# Fitting a helical minibinder to a HigA antidote protein

The site on this target, a HigA-family addiction module antidote protein from Verrucomicrobiae, posed a problem of mixed chemistry. Leucines and glycines offered surfaces to pack against, but they lay among acidic and basic side chains. A binder had to cover the greasy parts without burying a charge that had no partner.

Target sequence: MNLKTNPAAGLIHDELEARGIAASRAAEGMHIPRSRLSDIFGGRKGVSVDTALRIERYLGISASLLMRLQADFDLSKATREKGAELKRTIKPLTV

Starting binder, 90 residues: MKEEEKLSLLYRIAIFLFRDAMSEDGKDKEIKEEDEEELKKARKKAKNLREFKEYYKDIFEKIYERLGGSDIAKLFLNYFKEFVEFDEKQ

This is the structural model for those sequences.
Amino acid sequence: MNLKTNPAAGLIHDELEARGIAASRAAEGMHIPRSRLSDIFGGRKGVSVDTALRIERYLGISASLLMRLQADFDLSKATREKGAELKRTIKPLTV
Amino acid sequence: MKEEEKLSLLYRIAIFLFRDAMSEDGKDKEIKEEDEEELKKARKKAKNLREFKEYYKDIFEKIYERLGGSDIAKLFLNYFKEFVEFDEKQ
């Protein structure tokens, strides 16, 4: 599967929908700008550690889990964008 | 947070991780509709968080055995550990 969508963003979005919480109300409750959640859900921004901690407090989703999902996404994206160049320019250390 | 709310949250996280982990494999659908149905059954019969964790663990272990210890299975097992420890903090 191609990780074009950020799973950390997906989990947050799905939880807000499951609880019937509007994104604007969630942003207010977490004391973050409304645009931050919009950007996260729109794929323009990742989930930062600060935002993950606020989501954990607000929704109960582990911040550690969110950061792992974010890291998986970042790695998948970077591998697609830079992987071939890195293979061409960096040689594995041989034993 | 009330016990039922915690159970519902943990169930939703579990179902999300099933779907996310399976999407990463990408080649064959190693996780089947039956596997998700087992998770739904576990949610319905679990009386508390401890029981749900036990049922979840059993389901995942069967899937892990079927996957043969692939990199995806190992990653999913690491997420399971975080899931179990999350509840102990709450």

All structures and outcomes here were computed, and none was confirmed by experiment.

In the starting model, binder helix 1 presented L9, R12, I13 and F16 to the target, while helix 4 presented Y79, E82 and F86. Each trial made one or more swaps in the best design so far and was compared with it.

## Helix 1 and the surface around target E15

Trial 1 introduced R12Q+L17H+L75F, and predicted binding appeared greatly diminished. Binder R12 had formed a salt bridge with target E15 and rested against target A18, whereas L17 and L75 had only grazed target L69 and D72, respectively. The variant could not be placed reliably on the target, so its contacts were unknown. Losing the arginine's charge was a plausible cause, although three simultaneous swaps could not establish that.

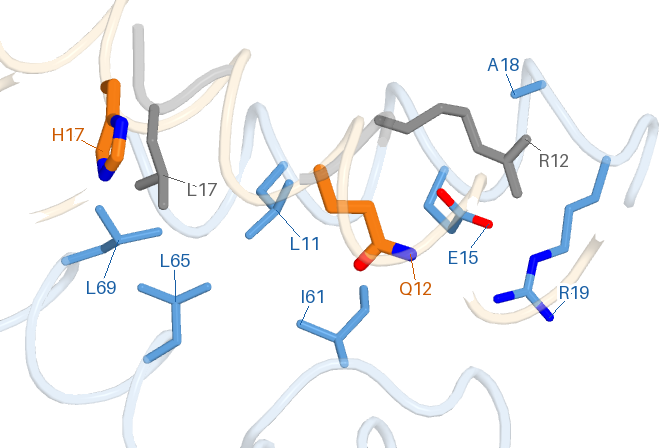
R12Q and L17H near target E15, A18, R19 and L69, with old side chains in gray, new ones in orange and target residues in blue. Each close-up shows one of several predicted models, with close polar atoms joined by dashes; a bond that most other predictions lack is treated as absent in the text.

After R12M+D25N+L75F in trial 2, modelled binding deteriorated sharply, again with no dependable pose. Methionine kept a long, flexible side chain at binder position 12 but had no charge to offer target E15. Binder D25, farther along helix 1, had made no lasting contact with the target. The separate effects of the swaps could not be told apart.

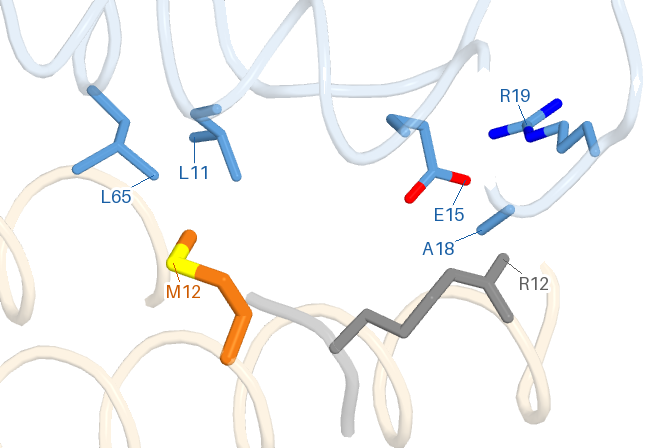
R12M, superimposed beside target L11, E15, A18 and R19.

In trial 3, L9I+N78T strongly disfavored predicted binding. Binder L9 had packed against target E15 and G60, while N78 on helix 4 had just brushed target R68. No trustworthy complex emerged. Isoleucine is as greasy as leucine but branches closer to the backbone, so a poorer fit at position 9 was possible, as was some cost from the threonine.

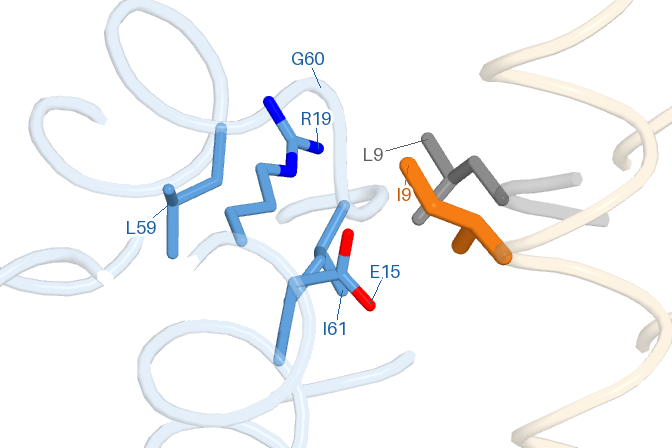
L9I, superimposed beside target E15, G60 and I61.

With R12Q alone in trial 4, computed binding appeared much weaker, and the binder had no well-defined placement. This swap was therefore enough to produce a loss like that of trial 1. Glutamine can donate hydrogen bonds, but it is neutral and shorter than arginine, and apparently could not stand in for the salt bridge to target E15.

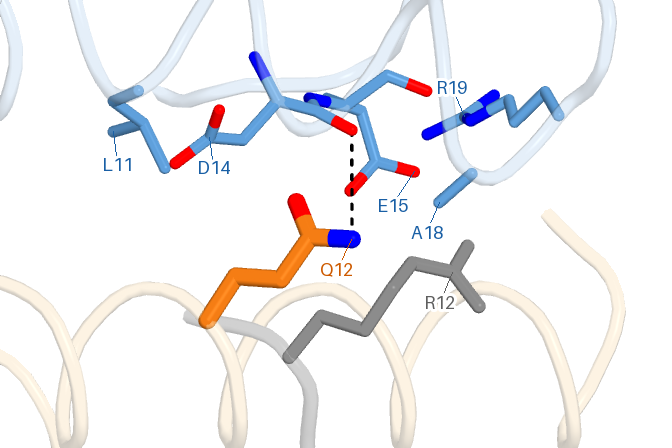
R12Q near target D14, E15, A18 and R19.

Following L9V in trial 5, predicted binding deteriorated severely and the pose became uncertain. Valine is one carbon smaller than leucine and probably could not reach the surface formed by target E15 and G60. Because glycine has no side chain, a partner must extend all the way to its backbone. Valine also shares isoleucine's early branch, so both swaps at binder position 9 were consistent with a need for leucine's shape.

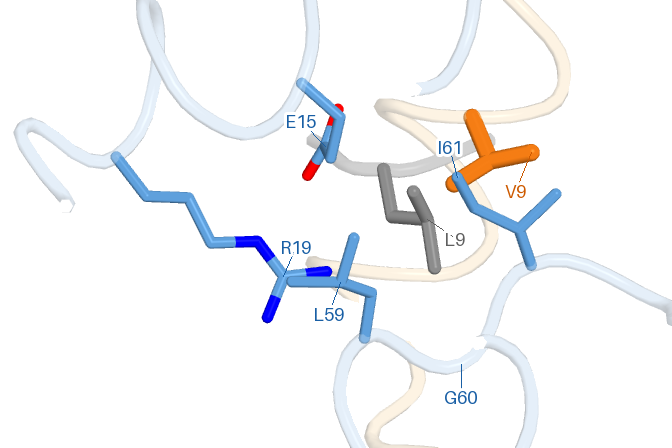
L9V, superimposed beside target E15, L59, G60 and I61.

Trial 6, R12K+L75K, heavily disfavored binding in the model and gave no credible pose. Lysine preserved the positive charge at binder position 12, but lacked the reach and the flat guanidinium group with which arginine can grip a carboxylate such as target E15. The second lysine replaced a hydrophobic residue on helix 4, however, so this trial did not show that lysine at position 12 was harmful by itself.

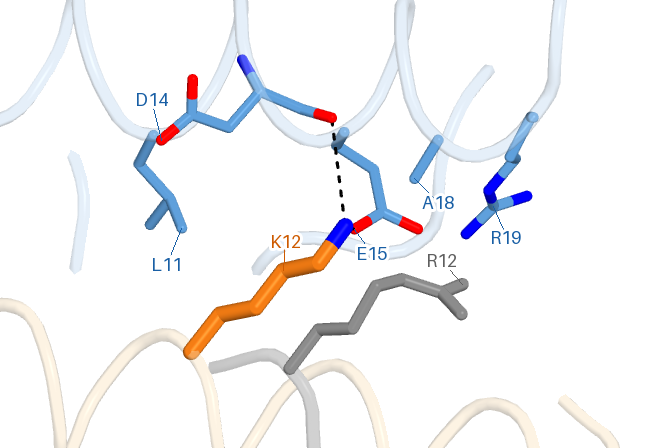
R12K near target D14, E15, A18 and R19.

In the presence of R12N in trial 7, predicted binding appeared far weaker, with no settled arrangement of the two chains. Binder R12 had sat close to the like charge of target R19, and a neutral residue would have relieved that repulsion. Any such benefit seemed small beside the cost of giving up the salt bridge to target E15 and the packing against target A18.

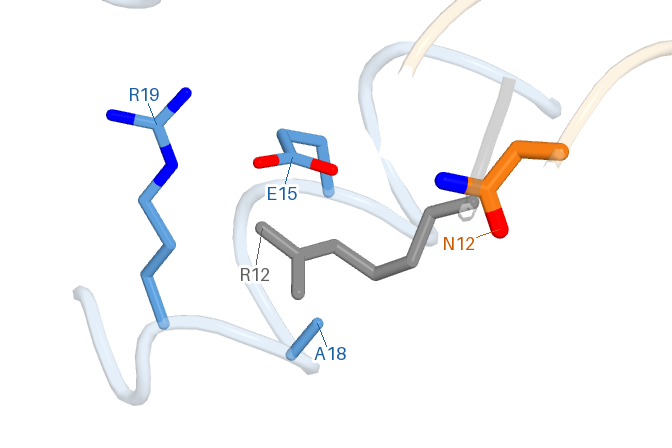
R12N, superimposed beside target E15, A18 and R19.

After R12Y in trial 8, computed binding again deteriorated greatly, and the new contacts could not be read. Tyrosine supplied bulk, a flat face and a hydroxyl, but no positive charge for target E15. Size and hydrogen bonding alone thus seemed insufficient at binder position 12.

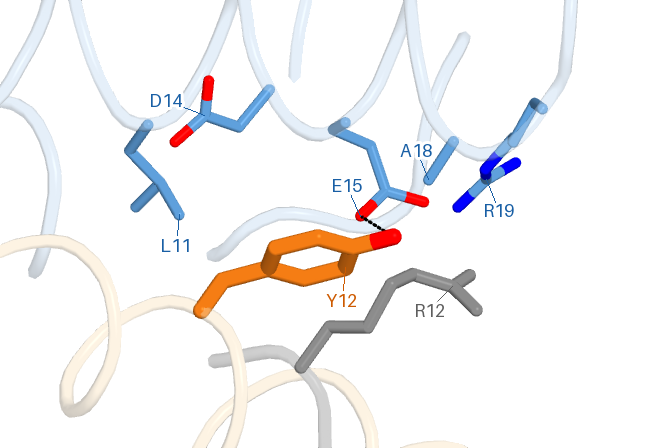
R12Y near target L11, E15, A18 and R19.

## The far end of helix 1 and the following loop

In trial 9, E24A favored predicted binding and was carried forward. Neither the glutamate nor the alanine at this helix 1 position held a steady contact with the target, so the contacts did not explain the gain. Alanine's preference for helices, or the removal of a negative charge, might have contributed.

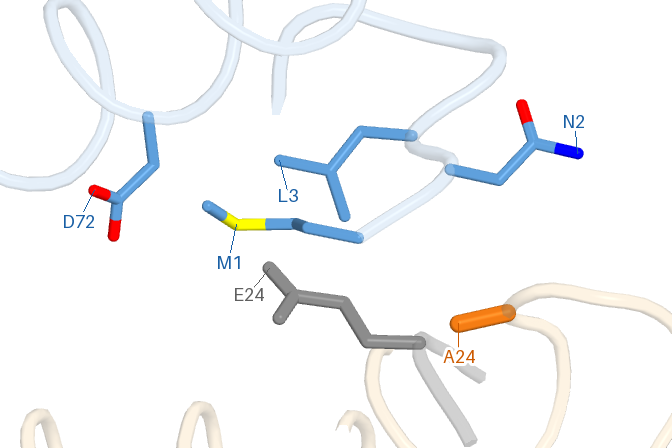
E24A with target M1, N2, L3 and D72.

With K32E in trial 10, modelled binding appeared essentially unaffected, and the swap was not kept. This binder loop position did not engage the target with either residue, which probably explained its tolerance of a charge reversal. Elsewhere, binder F86 lost its packing against target S62 at no evident net cost.

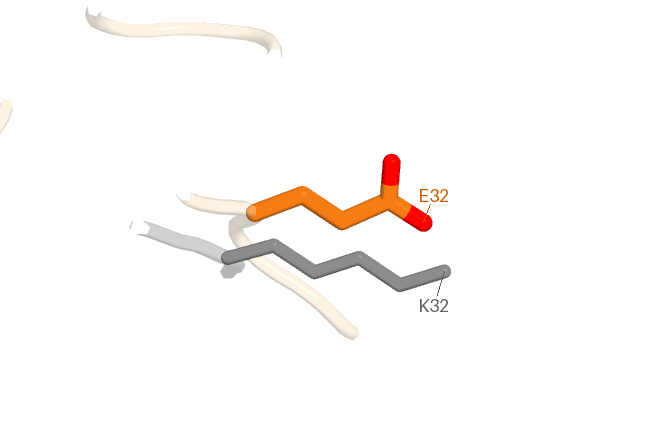
K32E, with no target residue close enough to be drawn.

## The face shared by helices 1 and 4

After R12Q+F16R+E82D in trial 11, predicted binding deteriorated drastically, leaving no reliable pose. Binder F16 had lain across target P7, G10, L11 and D14, and binder E82 had formed a salt bridge with target R68. Arginine put a charge where the aromatic ring had been, and aspartate shortened the acid's reach. Both could have hurt, but R12Q had already caused a large loss alone, so neither could be blamed individually.

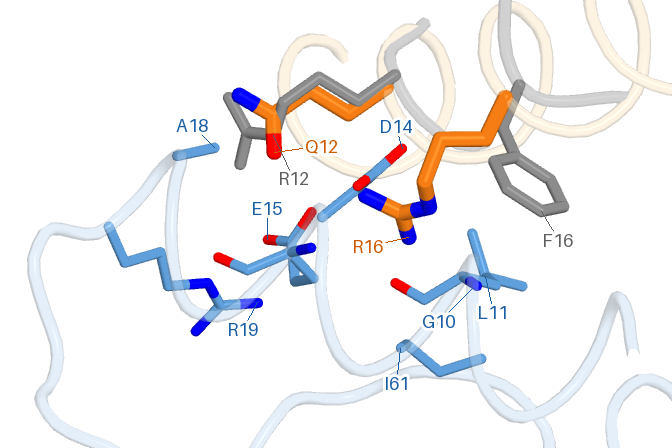
F16R and R12Q, superimposed beside target G10, L11, D14 and E15.

In trial 12, L17Y+Y79F strongly disfavored computed binding, and the variant's position on the target was unresolved. In the best design so far, binder L17 packed against target L69, while Y79 touched target L69 and D72 and hydrogen bonded to the latter. The larger ring at position 17 might have crowded the interface, and phenylalanine lacked the hydroxyl for that bond. The trial could not separate these possibilities.

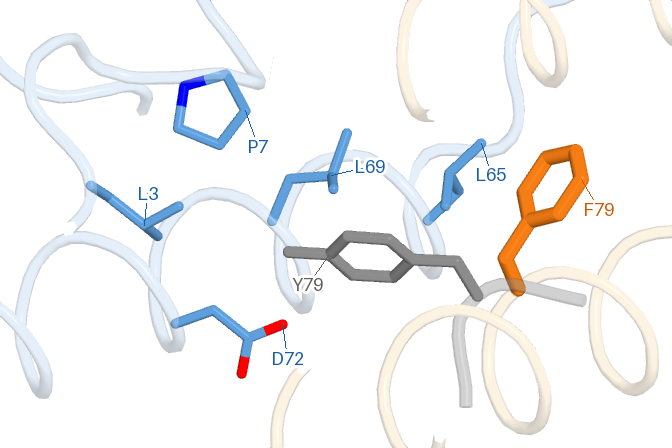
Y79F near target L65, L69 and D72.

With L75I+N78D in trial 13, predicted binding appeared enhanced, and both swaps joined E24A. The binder shifted on the target. Its L75 had leaned on target M1, whereas I75 packed against target R68, L69 and D72. Binder N78 had lacked a steady contact, and D78 only skimmed target R68, although their opposite charges might have helped.

The shift also brought binder L9 against target I61, and binder I13 against target L11 and L65. Meanwhile, binder Y79 gave up its packing on target L69 and its hydrogen bond to target D72, and F86 left target S62. Better hydrophobic packing plausibly outweighed those losses, but neither swap could take the credit alone.

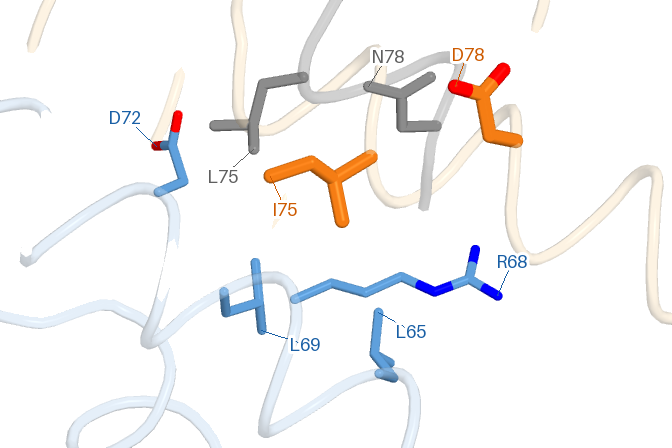
L75I and N78D, superimposed beside target L65, R68, L69 and D72.

Following R12L in trial 14, modelled binding deteriorated steeply and no convincing complex remained. Binder R12 had retained its salt bridge to target E15 through the shift, though it no longer packed against target A18. Leucine offered only hydrocarbon, which supported the inference that the charged tip was what mattered most.

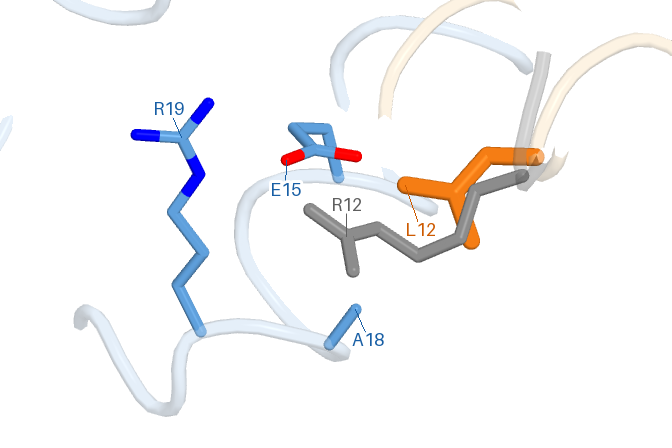
R12L, superimposed beside target E15, A18 and R19.

## The target's N-terminal segment and the edge near its D72

In trial 15, A24Q favored predicted binding and was retained. Where alanine had made no lasting contact, binder Q24 packed against target L3 and hydrogen bonded to the backbone of target K4 and T5, as well as to the T5 side chain. Binder I72 also gained packing against target L3.

Glutamine has about the reach of the original glutamate, but its neutral amide can both donate and accept hydrogen bonds. That probably suited the exposed backbone of this target loop better than either an acid or a methyl group.

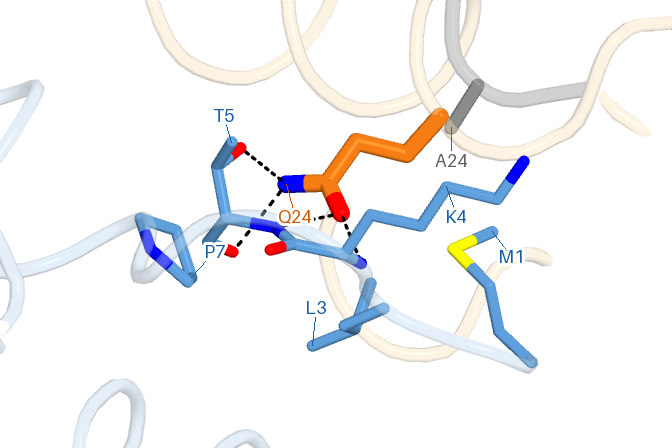
A24Q near target L3, K4, T5 and P7.

In the presence of D71L in trial 16, computed binding appeared diminished, and the swap was dropped. Binder D71 on helix 4 had sat near the like charge of target D72. Leucine removed that repulsion and packed against target M1, but binder I75 lost its contact with target R68. Removing the charge was evidently not enough, perhaps because a bulky nonpolar residue suited this polar edge poorly.

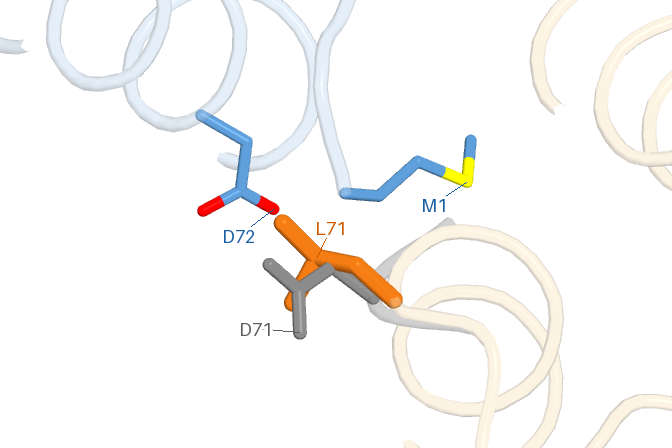
D71L near target M1 and D72.

After I13T+D71S+Y79F in trial 17, predicted binding improved, and all three swaps were kept. Binder S71 hydrogen bonded to target D72, replacing an unfavorable pairing of acids. Binder T13 held on to target L11 but lost the contact that isoleucine had made with target L65. Binder F79 packed against target S62 and L65, just as tyrosine had.

The serine offered the most obvious chemical explanation, though it was never tested alone. Y79F had also been part of the large predicted loss in trial 12, when the tyrosine still bonded to target D72. Either L17Y had caused that loss, or the shift had since made the hydroxyl dispensable, or both.

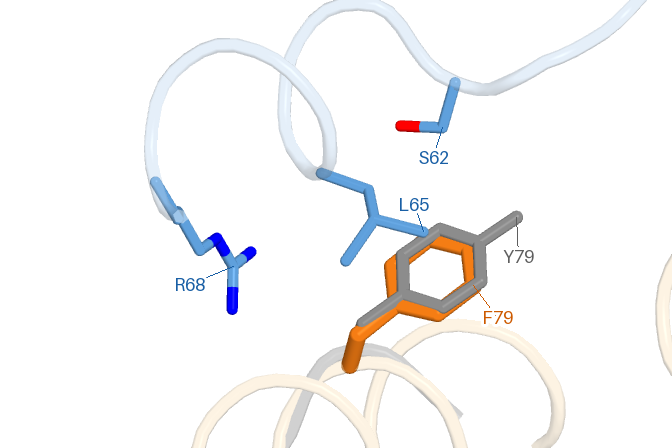
Y79F near target S62, L65 and R68.

## The interface as a whole

The design from trial 17 was the best overall, with predicted binding far better than at the start. Relative to the starting binder, it carried I13T+E24Q+D71S+L75I+N78D+Y79F.

Final sequence: MKEEEKLSLLYRTAIFLFRDAMSQDGKDKEIKEEDEEELKKARKKAKNLREFKEYYKDIFEKIYERLGGSSIAKIFLDFFKEFVEFDEKQ

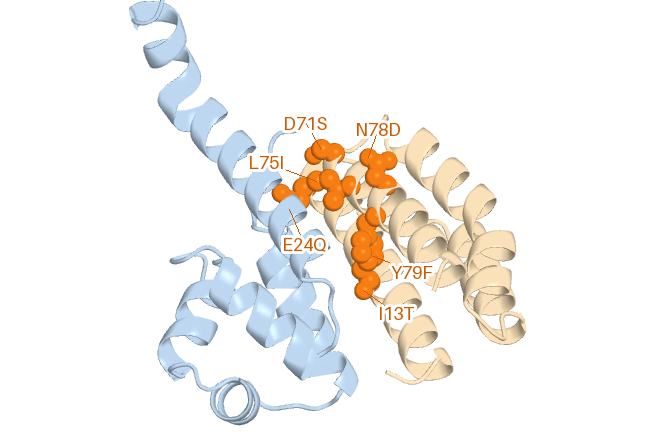
The whole final complex, with the target in pale blue, the binder in pale orange and side chains that differ from the start as orange spheres.

On binder helix 1, the predictions favored arginine at position 12 to pair with target E15, and leucine at position 9 to fit against target E15, G60 and I61. They also favored glutamine at position 24, whose amide reached the target's N-terminal backbone. Single swaps supported all three choices. Binder F16 covered target G10, L11 and D14, with T13 against target L11 and L17 against target L69, though these positions were only changed in combination.

On helix 4, the favored design used hydrophobic side chains for packing: I72 against target L3 and P7, I75 against target R68, L69 and D72, and F79 against target S62 and L65. Polar partners flanked them, with the small hydroxyl of S71 bonding to target D72 and the acid of E82 pairing with target R68.

The predictions argued most strongly against replacing binder R12 with a neutral residue, whether polar, aromatic or aliphatic, and against shortening L9 to valine. Leucine at position 71 was a milder liability. Overall, they favored well-fitted hydrophobic side chains over the target's leucines and glycines, bordered by polar partners for its charges and exposed backbone.